Biochemist: The target is a DUF2089 domain-containing protein from Thermotogota: MHDVLKKCPVCGGRLFATSLKCLNCKSTFQGRFSLNEFSTLSQDALNFLRVYLKNRGNLSKVAEIMNISYPTAHVWFSNVLKQLGYLQPSEQVGKTFYVDVADVLEDLENGDINFQEALNVLKTGKKRRDSS

The starting binder is a nanobody, numbered sequentially along its chain: QVQLQESGGGLVQAGGSLRLSCAASGSTYTFNRSGWYRQAPGKLRELVAAIDFFGLLEYADSVKGRFTISRDNAKNTVYLQMNSLKAEDTAVYYCNALRIYGTDVSHYWGQGTQVTVSS

A model of the two together, with the target as the first chain:
Amino acid sequence: MHDVLKKCPVCGGRLFATSLKCLNCKSTFQGRFSLNEFSTLSQDALNFLRVYLKNRGNLSKVAEIMNISYPTAHVWFSNVLKQLGYLQPSEQVGKTFYVDVADVLEDLENGDINFQEALNVLKTGKKRRDSS
Amino acid sequence: QVQLQESGGGLVQAGGSLRLSCAASGSTYTFNRSGWYRQAPGKLRELVAAIDFFGLLEYADSVKGRFTISRDNAKNTVYLQMNSLKAEDTAVYYCNALRIYGTDVSHYWGQGTQVTVSS
């Protein structure tokens, strides 16, 4: 059994289902059935979300289990949010600018950048690539 | 039965270059994160560089601008290009990989390769 198509292969548009079949009793249902936003997640994003939920949303514990920094775990979580469409436009970035927001906030808290600089990075999506 | 095999370590003069390779065997899938750690005598193991499945690159401040991590998915191999080597880069370098499958999280480590930078 194949995973549901994440988007239309012709135009990239959203999909809906017209037919469902029960695997147990074989009943068939015709209609207009929505696919929720979780069906559009990449497999890697879905697997990360599964680990996150298994750990009751404790991102610090997830970071520990994965042996990654807490800011990195936040970036991975932000990528899941982006794929779900939960990020605001000012937070969205291209792949090369998919940033560690926690590093921007840490820089602001430490006085490494001022408030306007932090706003500019978050609005433009420019990544502070080396997190210094 | 995934195994990571490092290669490319050795002795090099300060200012020289080395390229480390980490080949994964026992699977052809892409890891969620691959990276290099190093440990000098009497020091804790530290992250050197990492690359993840979202395309995020991470470098330790001490190696920024000198080291470059890259991945060849066709060969299932991760590389660390080390330029402008310094004596303080002397350490055992370990390859690390992370896989998330379903809810299972697996870590893999190589055996390590020695890098020695002479003055």
């Amino acid at each position: 059994m194949h995973d549901v198509l994440k988007k239309c292969p012709v135009c990239g548009g959203r999909l809906f289902a017209t037919s469902l079949k029960c695997l147990n009793c074989k009943s068939t249902f015709q209609g207009r059935f929505s696919l929720n936003e979780f069906s559009t997640l990449s497999q890697d994003a879905l697997n990360f979300l599964r680990v996150y939920l298994k750990n009751r949303g404790n991102l610090s514990k997830v970071a520990e289990i994965m042996n990654i920094s807490y800011p990195t775990a936040h970036v991975w979580f932000s990528n899941v949010l982006k794929q779900l469409g939960y990020l605001q436009p000012s937070e969205q970035v291209g792949k090369t600018f998919y940033v560690d927001v926690a590093d921007v906030l840490e820089d602001l808290e430490n006085g490494d950048i001022n408030f306007q600089e932090a706003l500019n990075v978050l609005k433009t999506g420019k990544k502070r690539r080396d997190s210094s | 039965q995934v195994q990571l095999q490092e290669s490319g370590g050795g002795l090099v003069q300060a200012g020289g270059s080395l390229r480390l390779s980490c080949a994964a065997s026992g699977s052809t899938y892409t890891f969620n994160r691959s990276g290099w750690y190093r440990q000098a005598p009497g020091k804790l193991r530290e992250l050197v560089a990492a690359i993840d499945f979202f395309g995020l690159l991470e470098y330790a401040d001490s190696v920024k601008g000198r080291f470059t991590i890259s991945r060849d998915n066709a060969k299932n191999t991760v590389y660390l290009q080390m330029n402008s080597l310094k004596a303080e880069d002397t350490a055992v370098y370990y390859c690390n990989a992370l896989r998330i499958y379903g809810t299972d999280v697996s870590h893999y480590w190589g055996q390590g390769t020695q890098v020695t930078v002479s003055s």

All structures and binding outcomes here are computed, not measured.

What happens when the binder's phenylalanine 53 goes to serine and leucine 98 to methionine?

Structural biologist: Predicted affinity is about the same, so the starting design remains the baseline. In CDR2, Phe53 rests against the target's Asp44 and Trp76; serine gives up Trp76 but hydrogen-bonds to Asp44. In CDR3, methionine keeps leucine's contact with target Met66 and also loses Trp76. New hydrogen bonds, including one from binder Thr103 to target Lys54, may offset the losses.

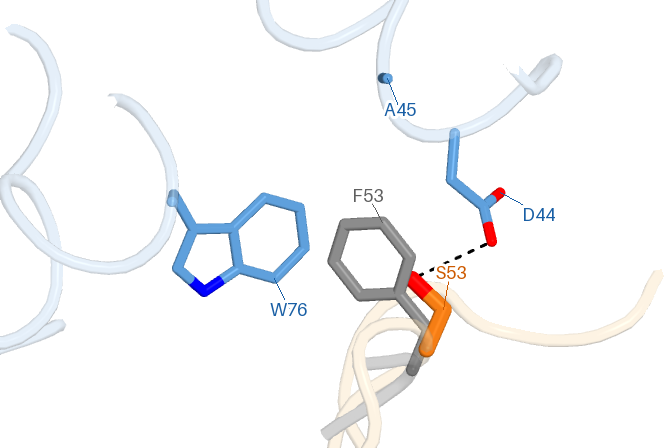
Phenylalanine 53 to serine beside target Asp44, Ala45 and Trp76, with the old side chain gray, the new one orange and target residues blue. Dashes in these pictures mark polar contacts in a single prediction; the discussion ignores those that don't recur across predictions.

Biochemist: What about phenylalanine 53 to leucine on its own?

Structural biologist: It comes out level, and the baseline stays. Leucine still touches target Asp44 but no longer reaches Trp76, while binder Tyr37 gains a hydrogen bond to target Asn67. An aromatic ring at 53 appears dispensable.

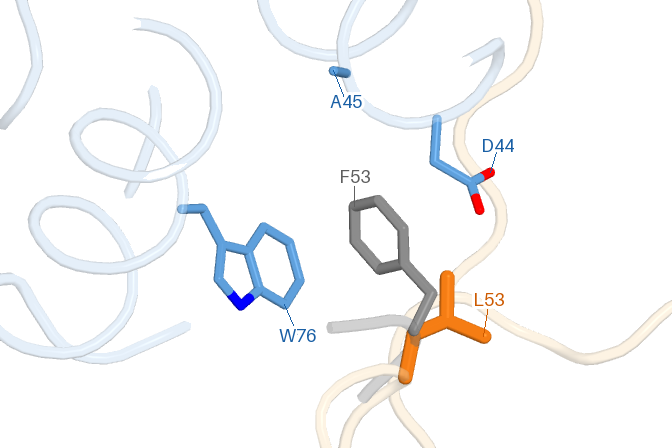
Phenylalanine 53 to leucine, with target Asp44, Ala45 and Trp76.

Biochemist: And asparagine 32 to serine with histidine 107 to asparagine?

Structural biologist: This variant is expected to enhance affinity and becomes the baseline. In CDR1, Asn32 only grazes target Asp44 and Trp76, whereas serine's hydroxyl hydrogen-bonds to Asp44. Binder Phe53 also picks up target Ala45. In CDR3, Asn107 loses histidine's hydrogen bond to the backbone of target Ile65 and most of its contact with Met66 and Asn67. The contacts suggest serine supplies the gain, but neither replacement is isolated.

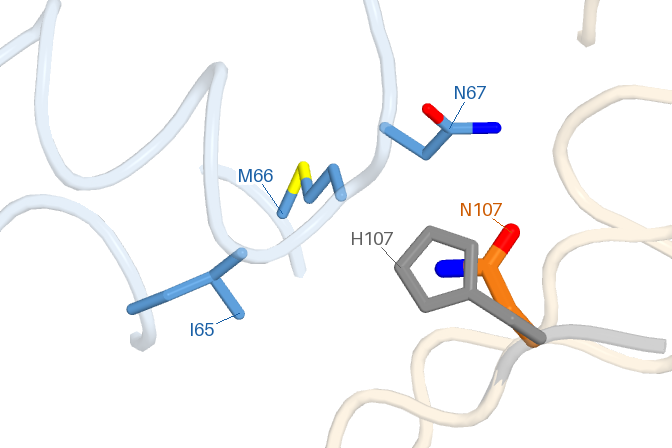
Histidine 107 to asparagine, with target Ile65, Met66 and Asn67.

Biochemist: How does tyrosine 101 to phenylalanine fare?

Structural biologist: The prediction hardly moves, so tyrosine stays. Either ring at this CDR3 position only brushes target Asn47, so the hydroxyl seems to add little.

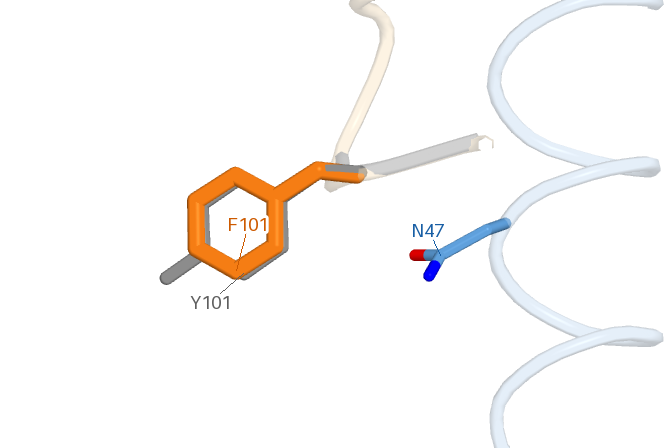
Tyrosine 101 to phenylalanine, with target Asn47.

Biochemist: What of threonine 103 to leucine together with valine 105 to aspartate?

Structural biologist: The pair is expected to reduce affinity greatly and is dropped. In the baseline's CDR3, Thr103 lies against target Arg50 and Lys54, and Val105 sits on a hydrophobic patch formed by target Val51, Ile65 and Met66. The variant cannot be placed reliably, so its contacts are unknown. Burying a carboxylate in that patch would probably be costly, though Leu103 may contribute too.

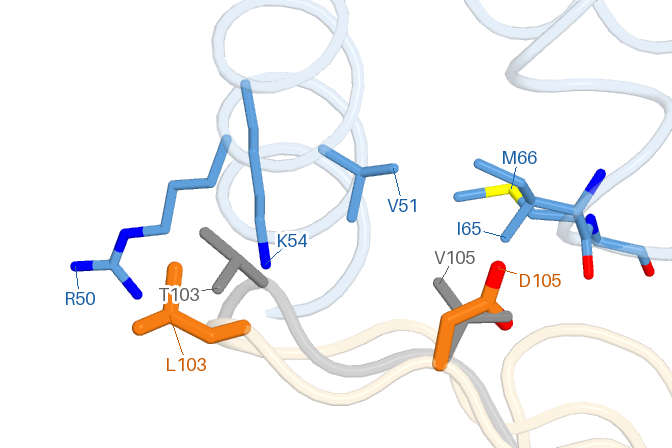
Valine 105 to aspartate and threonine 103 to leucine, laid onto the baseline's pose beside target Arg50, Val51, Lys54, Ile65 and Met66.

Biochemist: And leucine 98 to asparagine with tyrosine 101 to lysine?

Structural biologist: That comes out far behind in the prediction, leaving the baseline unchanged. No dependable binding pose emerges. Leu98 normally touches target Met66 and Trp76, nonpolar neighbors that would suit an amide poorly. Since Tyr101 makes so little contact, I suspect position 98, but cannot exclude the lysine.

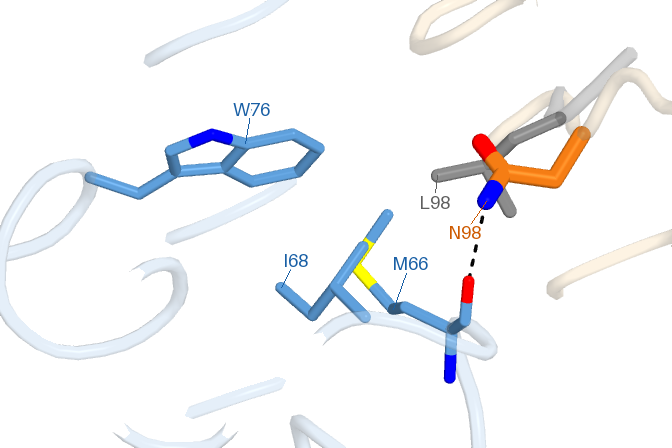
Leucine 98 to asparagine, with target Met66, Ile68 and Trp76.

Biochemist: What follows from leucine 56 to aspartate and threonine 103 to glutamate?

Structural biologist: Predicted affinity falls sharply, and neither is kept. Leu56, in CDR2, only skims target Val75, Asn79 and Lys95. Glutamate at 103 might look like a good partner for target Arg50 and Lys54, but there is no trustworthy pose to show a salt bridge. The old contacts do not explain this loss.

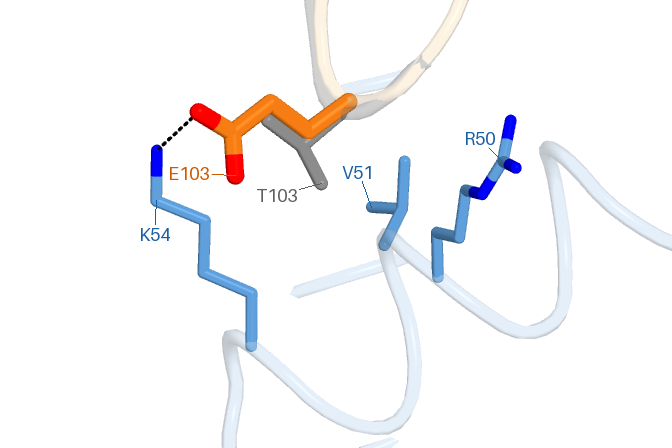
Threonine 103 to glutamate, with target Arg50, Val51 and Lys54.

Biochemist: How about serine 32 to tyrosine?

Structural biologist: It is expected to reduce affinity substantially, so serine stays. The variant has no reliable placement. Tyrosine also carries a hydroxyl, but at the end of a large ring, which probably cannot fit where serine hydrogen-bonds to target Asp44.

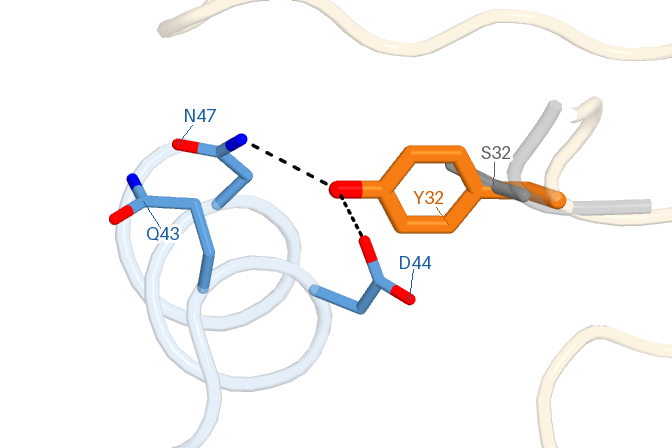
Serine 32 to tyrosine, with target Gln43, Asp44 and Asn47.

Biochemist: And phenylalanine 53 to lysine with isoleucine 100 to tyrosine?

Structural biologist: This variant lands far behind in the prediction and is set aside. In the baseline, Ile100 of CDR3 touches target Asn47 and Met66 and hydrogen-bonds to Asn47 through its backbone, while Phe53 meets target Asp44, Ala45 and Trp76. The variant docks differently: Lys53 forms a salt bridge with target Asp112, and Tyr100 lies against target Phe29, Gln30 and Phe33. Those new contacts may simply mean that the original site no longer accommodates one or both replacements.

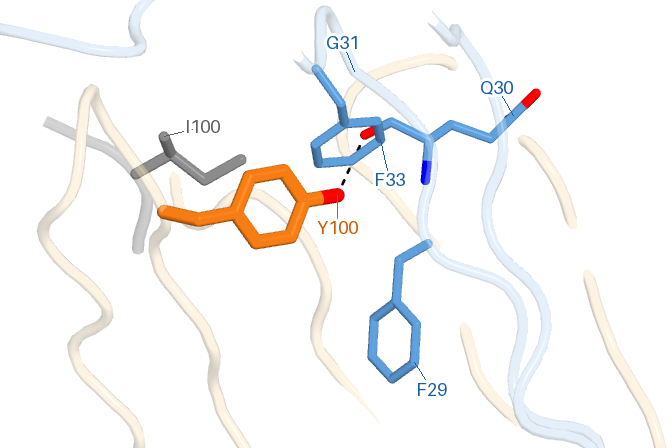
Isoleucine 100 to tyrosine, with the old binder laid onto the new pose beside target Phe29, Gln30, Gly31 and Phe33.

Biochemist: What does asparagine 107 to tryptophan do?

Structural biologist: It is expected to reduce affinity, so the baseline holds. Asn107 lightly touches target Ile65, Met66 and Asn67, and tryptophan grazes only Ile65. The larger ring apparently finds no surface to settle on.

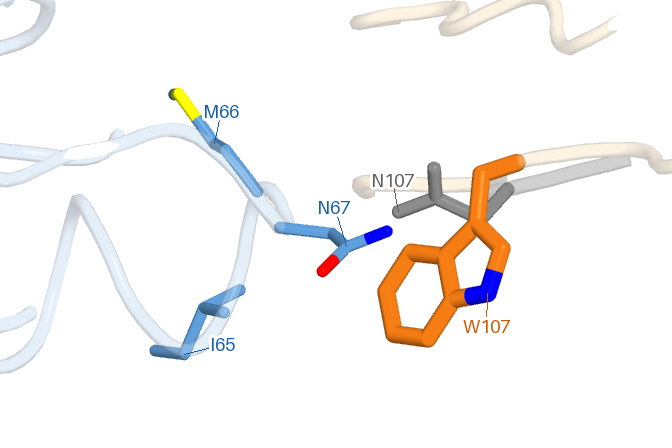
Asparagine 107 to tryptophan, with target Ile65, Met66 and Asn67.

Biochemist: And isoleucine 100 to leucine?

Structural biologist: This comes out ahead in the prediction and is the new baseline. Leucine keeps the backbone hydrogen bond to target Asn47 and the contacts with Asn47 and Met66, and it also reaches Phe48. Moving the branch one carbon outward probably fits the same hydrophobic volume better into this site. Elsewhere, the backbone of binder Leu57 gains a hydrogen bond to target Lys95.

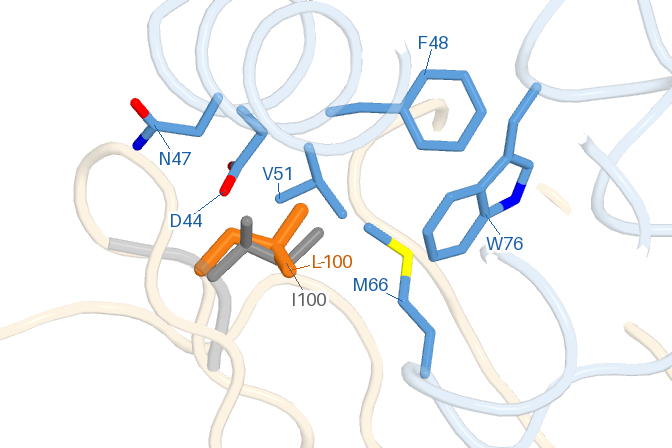
Isoleucine 100 to leucine, with target Asp44, Asn47, Phe48, Val51, Met66 and Trp76.

Biochemist: What about leucine 98 to tyrosine?

Structural biologist: A large reduction in affinity is expected, so leucine is retained. The variant yields no convincing pose. Leu98 sits against target Met66 and Trp76, where tyrosine is plausibly too bulky or its hydroxyl too polar. As a lone replacement, it shows that the prediction is sensitive to position 98 itself.

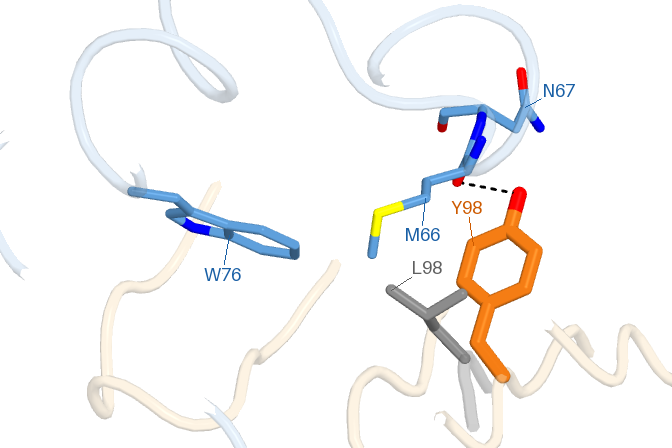
Leucine 98 to tyrosine, with target Met66, Asn67 and Trp76.

Biochemist: How does glycine 102 to phenylalanine turn out?

Structural biologist: It roughly ties with the baseline in the prediction, and glycine stays. This CDR3 residue keeps its backbone hydrogen bond to target Asn47, and the ring adds contact with Arg50. However, binder Leu56 loses a contact with target Gly94, and Leu57 its bond to target Lys95, which may cancel the gain.

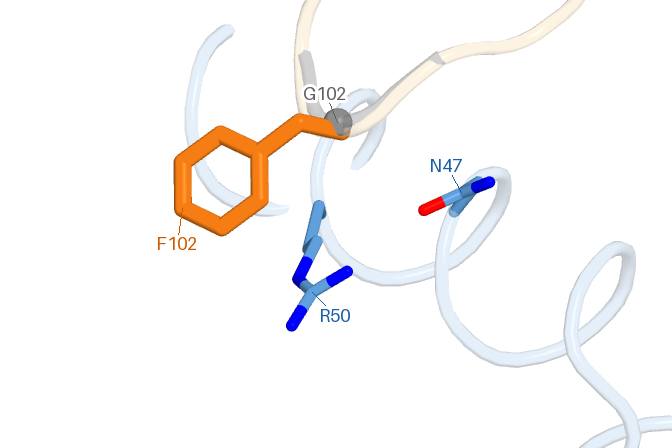
Glycine 102 to phenylalanine, with target Asn47 and Arg50.

Biochemist: And leucine 56 to histidine with asparagine 107 to histidine?

Structural biologist: Together they are expected to enhance affinity, and both enter the baseline. His56 rests on target Val75, whereas leucine touches Gly94. The restored His107 trades asparagine's hydrogen bond to the backbone of target Met66, present in the preceding baseline, for one to the backbone of Ile65, and lies against Met66 and Asn67 again. Binder Phe54 gains target Val75, Leu100 takes over Leu98's contact with target Trp76, and Leu57 loses its bond to target Lys95. Closer packing around both histidines may explain the gain, but the credit cannot be divided.

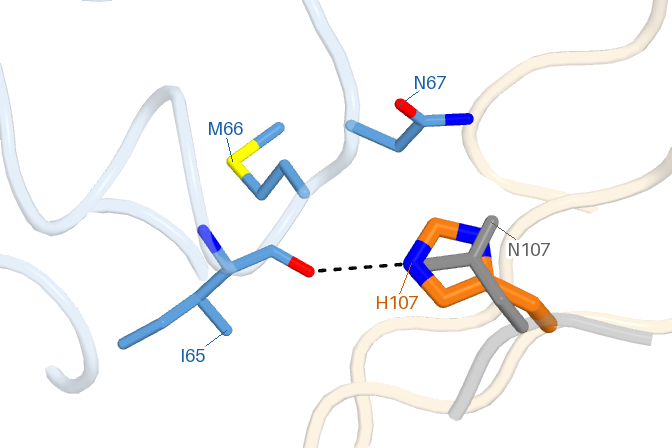
Asparagine 107 to histidine, with target Ile65, Met66 and Asn67.

Biochemist: What about leucine 100 to glycine with glycine 102 to arginine?

Structural biologist: The variant comes out far behind in the prediction and is discarded. Its placement is uncertain. Glycine removes the side chain that touches target Asn47, Phe48 and Trp76, and may loosen a loop whose backbone bonds to Asn47 at both positions. Arg102 could also be repelled by target Arg50. Either replacement may be responsible.

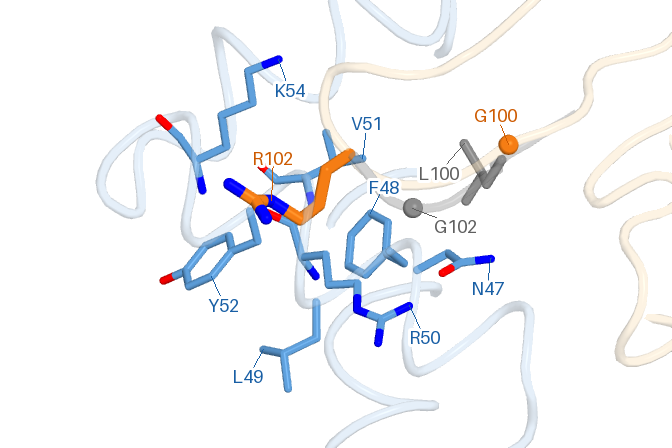
Leucine 100 to glycine and glycine 102 to arginine, laid onto the baseline's pose near target Asn47, Phe48, Arg50, Val51 and Lys54.

Biochemist: Which design is best overall?

Structural biologist: The one carrying asparagine 32 to serine, leucine 56 to histidine and isoleucine 100 to leucine: QVQLQESGGGLVQAGGSLRLSCAASGSTYTFSRSGWYRQAPGKLRELVAAIDFFGHLEYADSVKGRFTISRDNAKNTVYLQMNSLKAEDTAVYYCNALRLYGTDVSHYWGQGTQVTVSS

It comes out far ahead of the start in the prediction, with moderate confidence in the modelled interface.

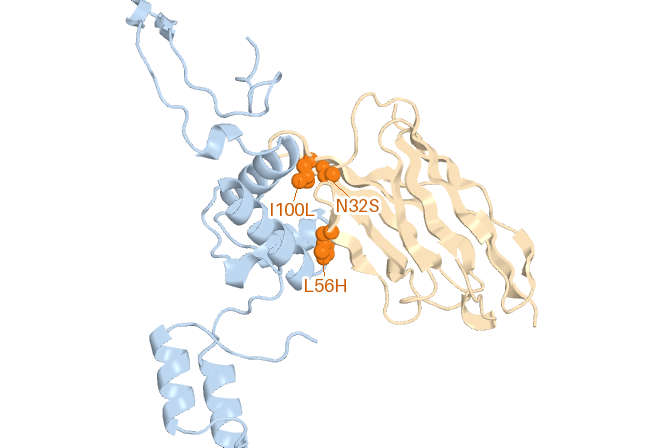
The final complex, with the target pale blue, the binder pale orange and the side chains that differ from the start as orange spheres.

Biochemist: So what does this target want from a binder?

Structural biologist: The predictions favor medium-sized aliphatic side chains in CDR3, namely Leu98, Leu100 and Val105, covering the target's Phe48, Val51, Ile65, Met66 and Trp76. The binder's Arg33, Asp52, Phe53 and Phe54 also gather around Trp76. Hydrogen bonds border this patch: from a small Ser32 to target Asp44, Glu58 to target Thr72, the backbone at 100 and 102 to target Asn47, and His107 to the backbone of target Ile65. Histidines at 56 and 107 are favored as a pair, and there is room for leucine at 53 or phenylalanine at 101 or 102.

The predictions disfavor tyrosine at 32 or 98 and tryptophan at 107. Less certainly, since the evidence comes from paired replacements, they also argue against polar residues at 98 or 105, glycine or tyrosine at 100, and acidic residues at 56 and 103.